Target, a bacterial DUF6917 domain-containing protein (possibly just one domain of it): METLRYSAKRHVEGQLVYVLHTRTDERWMHLEDVPSRALLAGEIHELALSINDDLKPTAGVRDVVYIGFFEITVAGIADVGDEVWAGDVHLGDLAGFDFVHMPNHLNVVLSTNQAATGAEMGFDVGTSIRFRTPEGSVLPNVGPRDA

Starting minibinder, 76 residues: MNRIFRYFLKDYYELAKEYFEEGDPEEQAELADDFRFDVDKFAPDLDELEEMMEEYDFDDFDDVLDLLEELLEEYR

Predicted starting complex, target first:
């Protein structure tokens, strides 16, 4: 673990353990005022999408498309704004966490341009789920510093 | 699969017990509606689940508790 002290960008990884096929416009969620959360290996959380591009902590969400439940395999920090990928597919960007089912599990809510359920995407149990820091925020020395 | 469904059922059972003790009919009705919606997420994979649910009246919160207790026993 010594090498991970300086990987401030330790990225959460997991895999789908149950694929969902449900969507709704009548389920109220509330994104908590929590922009960041440590996720530990073995935790199982629900992953959902919304096409609302103004989603952020404290927002309400009604239009939801479910991907599935995923189990964390690599512990790390999930931050609002992280890209979230299922296999090679960029699902959306982390918008926030809904706590209606705590302490049992989180609803991890992503903002996306095109939403489809896990079943519609053709995902299977075992599909990788990966959180990544957006490009551009990671390389402060890149670009025209001397210009 | 049964692990994920049991995980979900336990969450609802603890909430339902709390709401039953407090006795607020509006909160009970809201929880029953939420439970019905969330259970439907699993219905395509659990053929017998819909038949079990048809024997219970979701407008009667005692029935919601009874159903949750039966499901927790069945999917133990």
């Amino acid at each position: 673990m010594e090498t991970l002290r300086y990987s401030a960008k330790r990225h959460v990884e997991g895999q789908l353990v149950y694929v969902l096929h449900t969507r709704t416009d009548e389920r109220w969620m509330h994104l908590e005022d929590v922009p960041s959360r440590a996720l530990l290996a073995g935790e199982i959380h629900e992953l959902a999408l919304s096409i609302n591009d103004d989603l952020k902590p404290t927002a309400g969400v009604r239009d939801v498309v479910y991907i599935g439940f995923f189990e964390i395999t690599v512990a790390g920090i999930a931050d609002v704004g992280d890209e979230v990928w299922a296999g090679d597919v960029h699902l959306g960007d982390l918008a926030g966490f809904d706590f209606v089912h705590m302490p049992n599990h989180l609803n991890v809510v992503l903002s996306t341009n095109q939403a489809a359920t896990g079943a519609e995407m053709g995902f299977d149990v075992g599909t990788s789920i990966r959180f990544r820091t957006p490009e551009g925020s990671v390389l402060p020395n890149v670009g025209p510093r001397d210009a | 699969m049964n692990r994920i469904f049991r995980y979900f059922l336990k969450d609802y059972y603890e909430l339902a017990k709390e709401y039953f003790e407090e006795g607020d009919p509006e909160e009970q009705a809201e929880l029953a509606d939420d439970f019905r919606f969330d259970v439907d997420k699993f219905a395509p994979d659990l053929d017998e689940l819909e038949e079990m649910m048809e024997e219970y009246d979701f407008d009667d919160f005692d029935d919601v508790l009874d159903l949750l207790e039966e499901l927790l026993e069945e999917y133990r």

The site is a face of target strands carrying Tyr18, Leu20, Thr22, Thr24, Ile44, Glu46, Tyr66, Phe69 and Glu71, bordered by loops holding His21, Arg27 and His101 through His105. The binder approaches it with its first two helices. All structures here, and every gain, loss or tie, are computed estimates rather than measurements. Each design makes swaps in the incumbent, the best binder so far, and is compared with it.

With Ile4Leu and Phe37Val, the binder is predicted to hold the target about as firmly. In helix 1, Leu4 keeps target Tyr18 but loses Val17 and Phe69. In helix 2, the smaller Val37 keeps target Thr24 and Tyr66 but loses Thr22 and Arg27. Binder Arg3 also drops its salt bridge to target Glu71. New contacts from binder Glu30 and Asp33 to target Trp28 may compensate. The starting binder remains the incumbent.

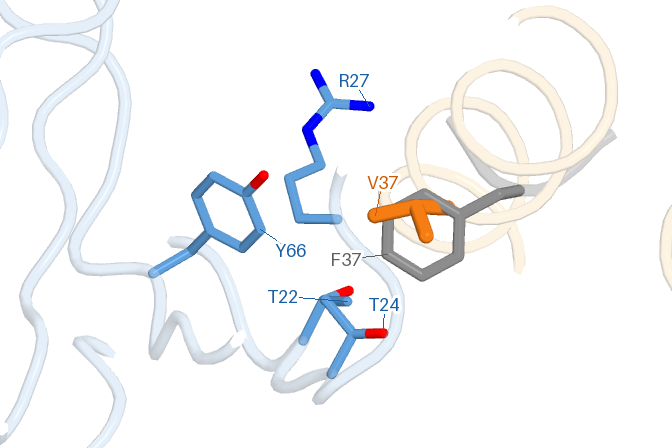
Phe37Val beside target Thr22, Thr24, Arg27 and Tyr66, with the old side chain gray, the new one orange and target residues blue. Each close-up shows one of several predicted models, with close polar atoms joined by dashes; a bond that most other predictions lack is treated as absent in the text.

Under the Asp34Glu variant, the modelled interaction is disfavoured. Asp34, in helix 2, forms a salt bridge with target Arg27, whereas the variant has no reliable placement on the target. The charge is unchanged, so the extra methylene may put the carboxylate in the wrong place. Asp34 stays.

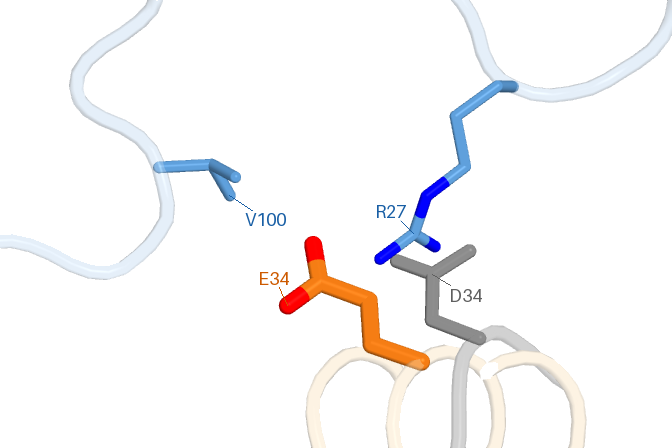
Asp34Glu with target Arg27 and Val100.

If Tyr7Trp is applied, predicted binding goes up. Tyr7, in helix 1, hydrogen-bonds with target Asn104. Trp7 gives up that bonding and instead lies against target Ile44, Phe69, Asn104 and His105, while binder Asp45 gains a hydrogen bond to target His21. The larger indole probably covers this partly hydrophobic patch better. This design becomes the incumbent.

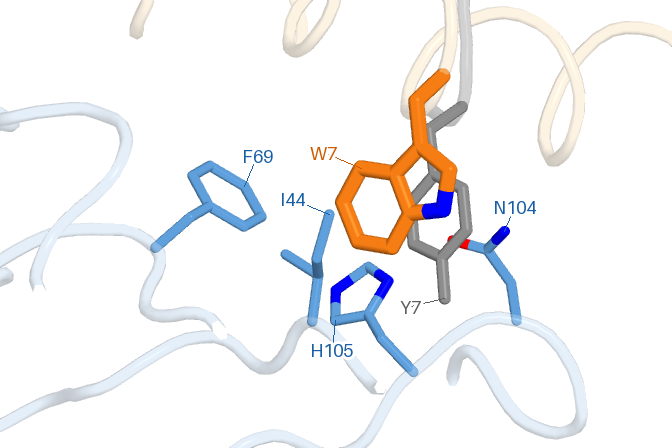
Tyr7Trp among target Ile44, Phe69, Asn104 and His105.

For Phe37Gln with Asp38Trp, the expected strength of binding shrinks. In the incumbent, Phe37 rests on target Thr24 and Arg27, and its helix 2 neighbour Asp38 only grazes target Arg27 and His101. The variant cannot be placed with confidence. Losing a nonpolar ring could be responsible, as could adding a bulky one next door, and neither swap is kept.

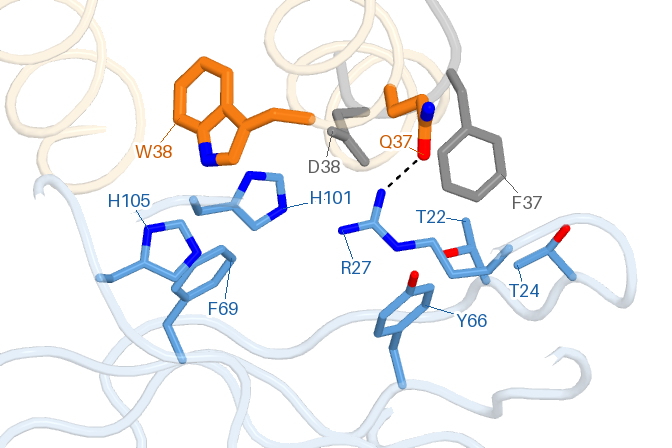
Phe37Gln and Asp38Trp near target Thr24, Arg27, Tyr66 and His101.

Given Trp7His and Asp11Gln, the binder is predicted to bind worse. His7 hydrogen-bonds to target Asn104 but no longer covers Ile44, Phe69 or His105. A turn along helix 1, Gln11 trades Asp11's contact with target Asn104 for hydrogen bonds to the backbone of Val100, His101 and Met102. Binder Ile4 also loses target Tyr18, and binder Asp45 its bond to His21. I suspect the smaller ring, though the swaps come together. The incumbent stands.

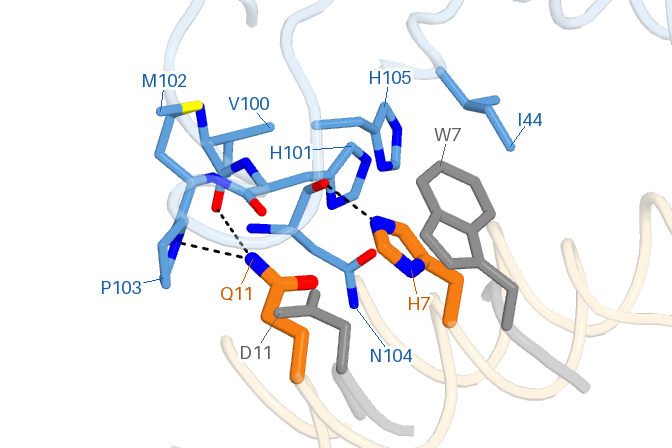
Trp7His and Asp11Gln with target Ile44 and the Val100 to His105 loop.

With Lys41Arg and Phe42Trp, the predicted hold is far weaker. In helix 2, Lys41 lies along target Thr22 and Tyr66 and pairs with Glu46, while Phe42 sits against target Tyr18 and Phe69. No convincing complex emerges for the variant. Both swaps keep the chemical class but add bulk, which suggests a snug fit at one or both positions. Both are dropped.

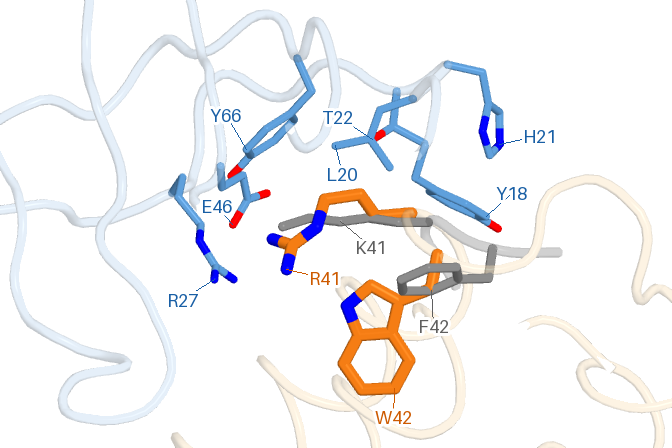
Lys41Arg and Phe42Trp near target Tyr18, Leu20, Thr22, Glu46 and Tyr66.

Under Phe37Thr plus Phe42Trp, the computed interaction is disfavoured, again without a trustworthy pose. Threonine offers less nonpolar surface to target Thr24 and Arg27, and tryptophan may crowd target Tyr18 and Phe69. Trp42 has now appeared in two losing designs, but never alone, so it is only a suspect. Both phenylalanines stay.

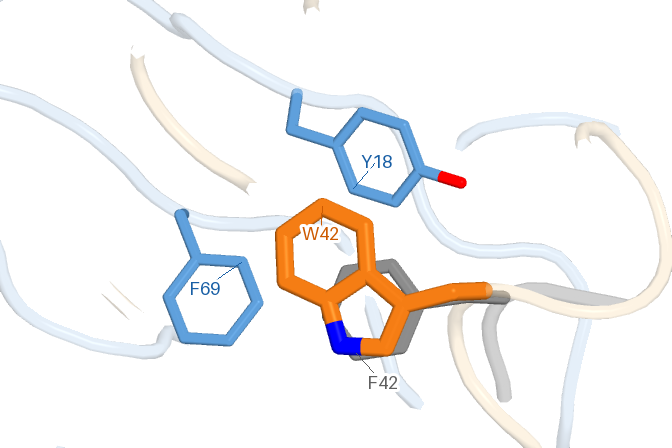
Phe42Trp beside target Tyr18 and Phe69.

If Asp11Gln and Phe20Lys are applied, predicted binding goes up sharply. Where Asp11 simply touches target Asn104, the longer, neutral Gln11 hydrogen-bonds to it and reaches Met102. More of the binder meets that target loop too: Tyr12 contacts Met102, Leu15 contacts Pro103, and Asp34 hydrogen-bonds to His101. Binder position 20, in helix 1, has no lasting target contact as either residue. Gln11 offers the more visible explanation, but Lys20 could act through the binder's fold or charge. Both carry into the new incumbent.

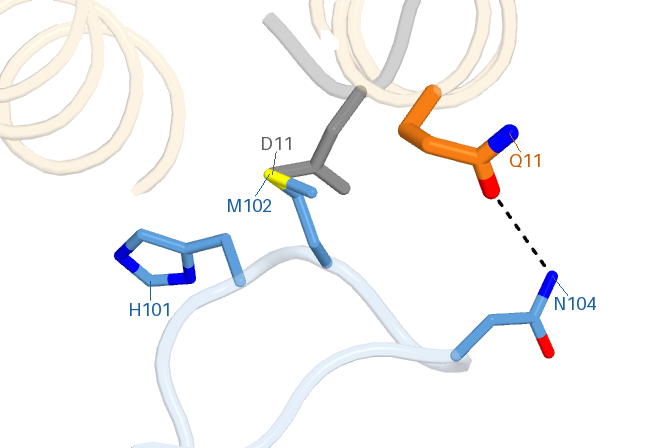
Asp11Gln with target His101, Met102 and Asn104.

For Met1Leu with Tyr12Asn, the modelled strength of binding shrinks. At the binder's N-terminus, Leu1 makes fuller contact with target Tyr18 than Met1 does. In helix 1, however, Asn12 loses Tyr12's packing against target Met102 and only brushes Asn104. Binder Gln11 also leaves Met102, and the hydrogen bond to target His101 passes from binder Asp34 to Asp38. A looser grip on this loop plausibly explains the drop. The incumbent is unchanged.

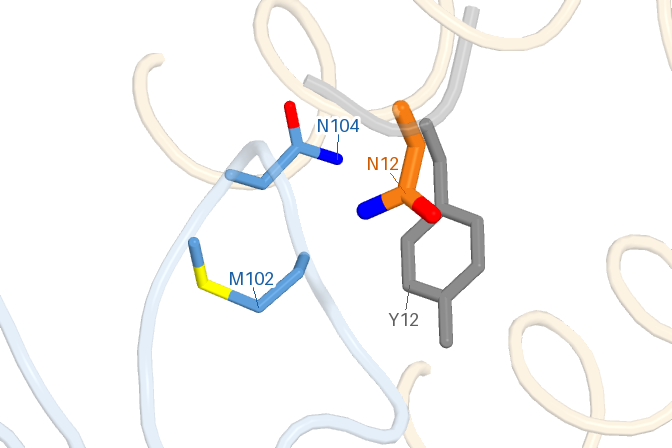
Tyr12Asn with target Met102 and Asn104.

Given Phe42Tyr and Asp45Glu, the binder is expected to bind far worse. The incumbent has Phe42 against target Tyr18 and Phe69, and Asp45, just past helix 2, hydrogen-bonded to target Tyr18 and His21. The variant's position is uncertain. A hydroxyl may be unwelcome among those rings, or the longer acid may overshoot its partners. Neither swap survives.

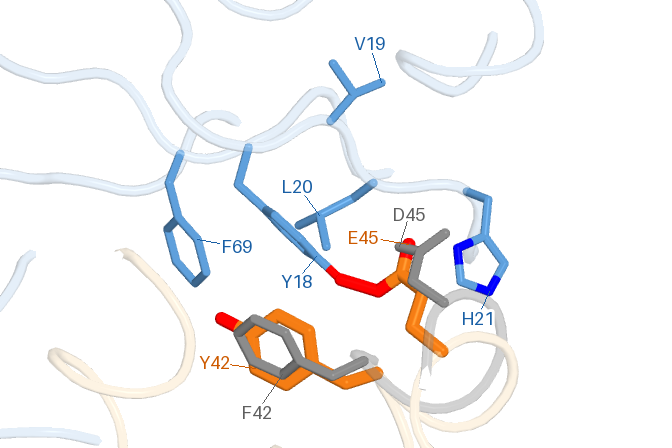
Phe42Tyr and Asp45Glu near target Tyr18, His21 and Phe69.

With Asp24Thr and Leu46Tyr, the binder is predicted to hold the target more firmly. Both sit in binder loops. Position 24 has no persistent target contact before or after, and Tyr46 only skims target Tyr18, with which Leu46 has no steady contact. The contacts do little to explain the gain. This design takes over as the incumbent.

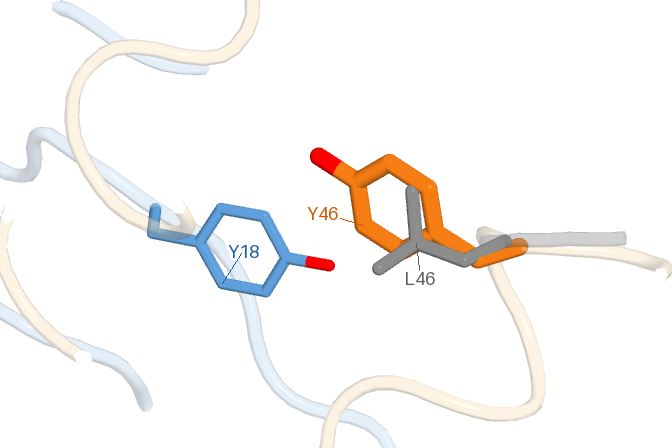
Leu46Tyr beside target Tyr18.

Under Asp38Gln, the predicted interaction is essentially unaffected. Binder Asp38 now sits near the like charge of target Glu46, and the neutral Gln38 just grazes that residue. Binder Asp33 also gains a salt bridge to target Arg27. Removing a repulsion sounds helpful, but this one apparently costs little. Asp38 stays.

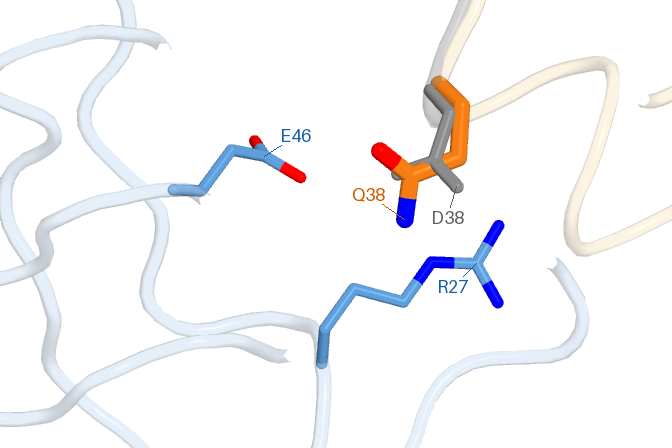
Asp38Gln with target Arg27 and Glu46.

If Phe8Val and Arg36Glu are applied, computed binding stays about flat. In helix 1, Phe8 contacts target Met102, whereas Val8 contacts Phe69. Binder Gln11 loses Met102 as well, but binder Tyr19 picks it up, and Tyr12 bonds to its backbone and touches target Pro103, perhaps evening things out. Position 36, in helix 2, has no steady target contact with either charge. The incumbent holds.

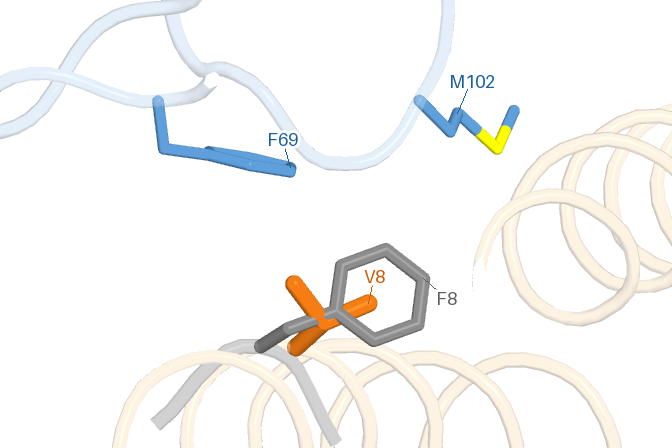
Phe8Val with target Phe69 and Met102.

For Asp40Ser with Arg76Asn, the expected strength of binding persists. Neither position, one in helix 2 and one at the C-terminus, has lasting contact with the target before or after, which fits the tie. Neither swap is adopted.

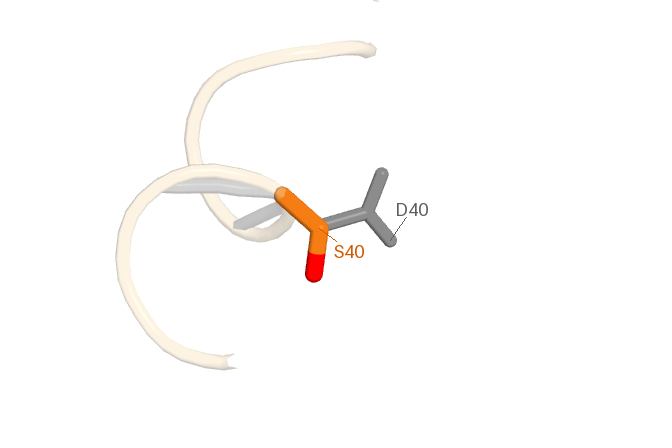
Asp40Ser, with no target residue close enough to draw.

Given Asp38Gln and Asp63Glu, the binder is predicted to bind far worse. Gln38 grazes target Glu46 and Val100, while position 63, in helix 4, has no steady target contact as either acid. Binder Trp7 loses target His105, Gln11 shifts from Met102 to Pro103, and Asp34 loses its bond to His101, although Tyr12 gains contacts with that loop. Since Asp38Gln alone is neutral, Asp63Glu or the combination is implicated, by a route the contacts leave unclear. Both are discarded.

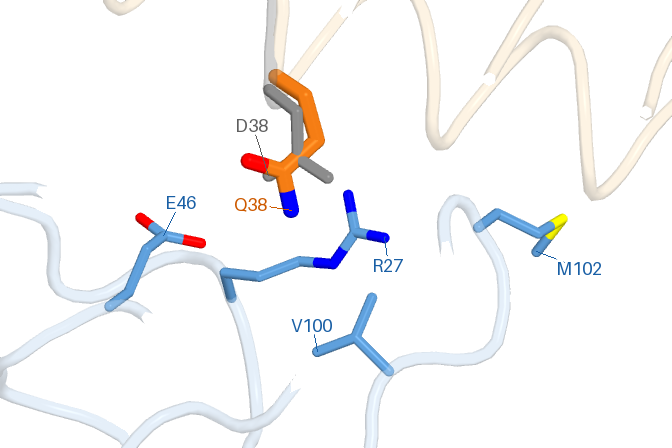
Asp38Gln with target Arg27, Glu46, Val100 and Met102.

With Lys41Glu, the modelled hold is far weaker. Lys41 lays its chain across target Leu20, Thr22 and Tyr66 and forms a salt bridge with Glu46. The variant has no dependable pose, probably because a shorter, negative side chain now faces that acid. Lys41 stays.

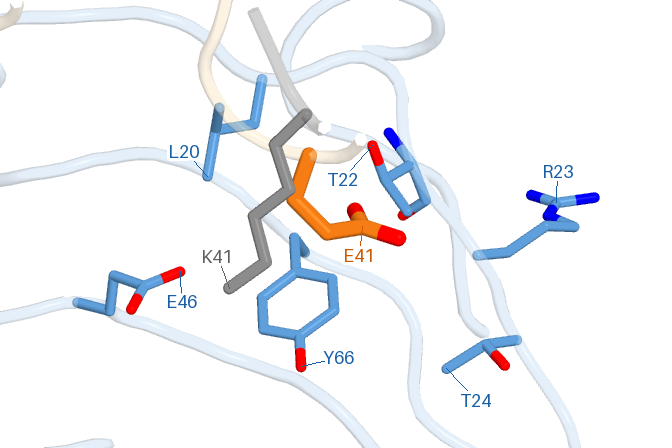
Lys41Glu laid onto the incumbent's pose, near target Leu20, Thr22, Glu46 and Tyr66.

The best design overall carries Tyr7Trp, Asp11Gln, Phe20Lys, Asp24Thr and Leu46Tyr. It is predicted to bind far better than the start, with a confidently modelled interface.

Final sequence: MNRIFRWFLKQYYELAKEYKEEGTPEEQAELADDFRFDVDKFAPDYDELEEMMEEYDFDDFDDVLDLLEELLEEYR

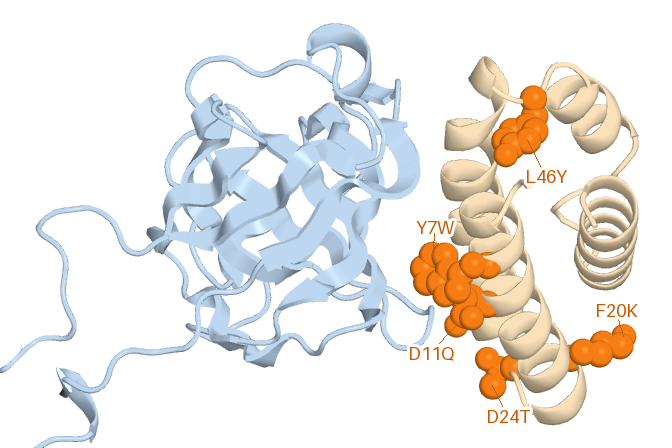
The final complex, with the target pale blue, the binder pale orange and side chains that differ from the start as orange spheres.

For this target, the predictions favour a large aromatic at binder position 7, with tryptophan covering target Ile44, Phe69 and His105. They also favour Gln11 and Tyr12 against target Met102, though both were changed only alongside other swaps. On helix 2, they favour lysine at 41 facing target Glu46 and the short aspartate at 34 for target Arg27. Around target Tyr18, the best design retains Phe42 for packing and Asp45 for hydrogen bonding, and it keeps a nonpolar side chain at 37 against target Thr24 and Tyr66.

The clearest things to avoid are glutamates at binder positions 41 and 34. Paired swaps also argue against larger residues at 42 or 45, polar ones at 37, and smaller ones at 7 or 12. Binder positions 4, 8, 36, 40 and 76 look more forgiving of the swaps tried, but even a change away from the interface can accompany a large shift in predicted binding.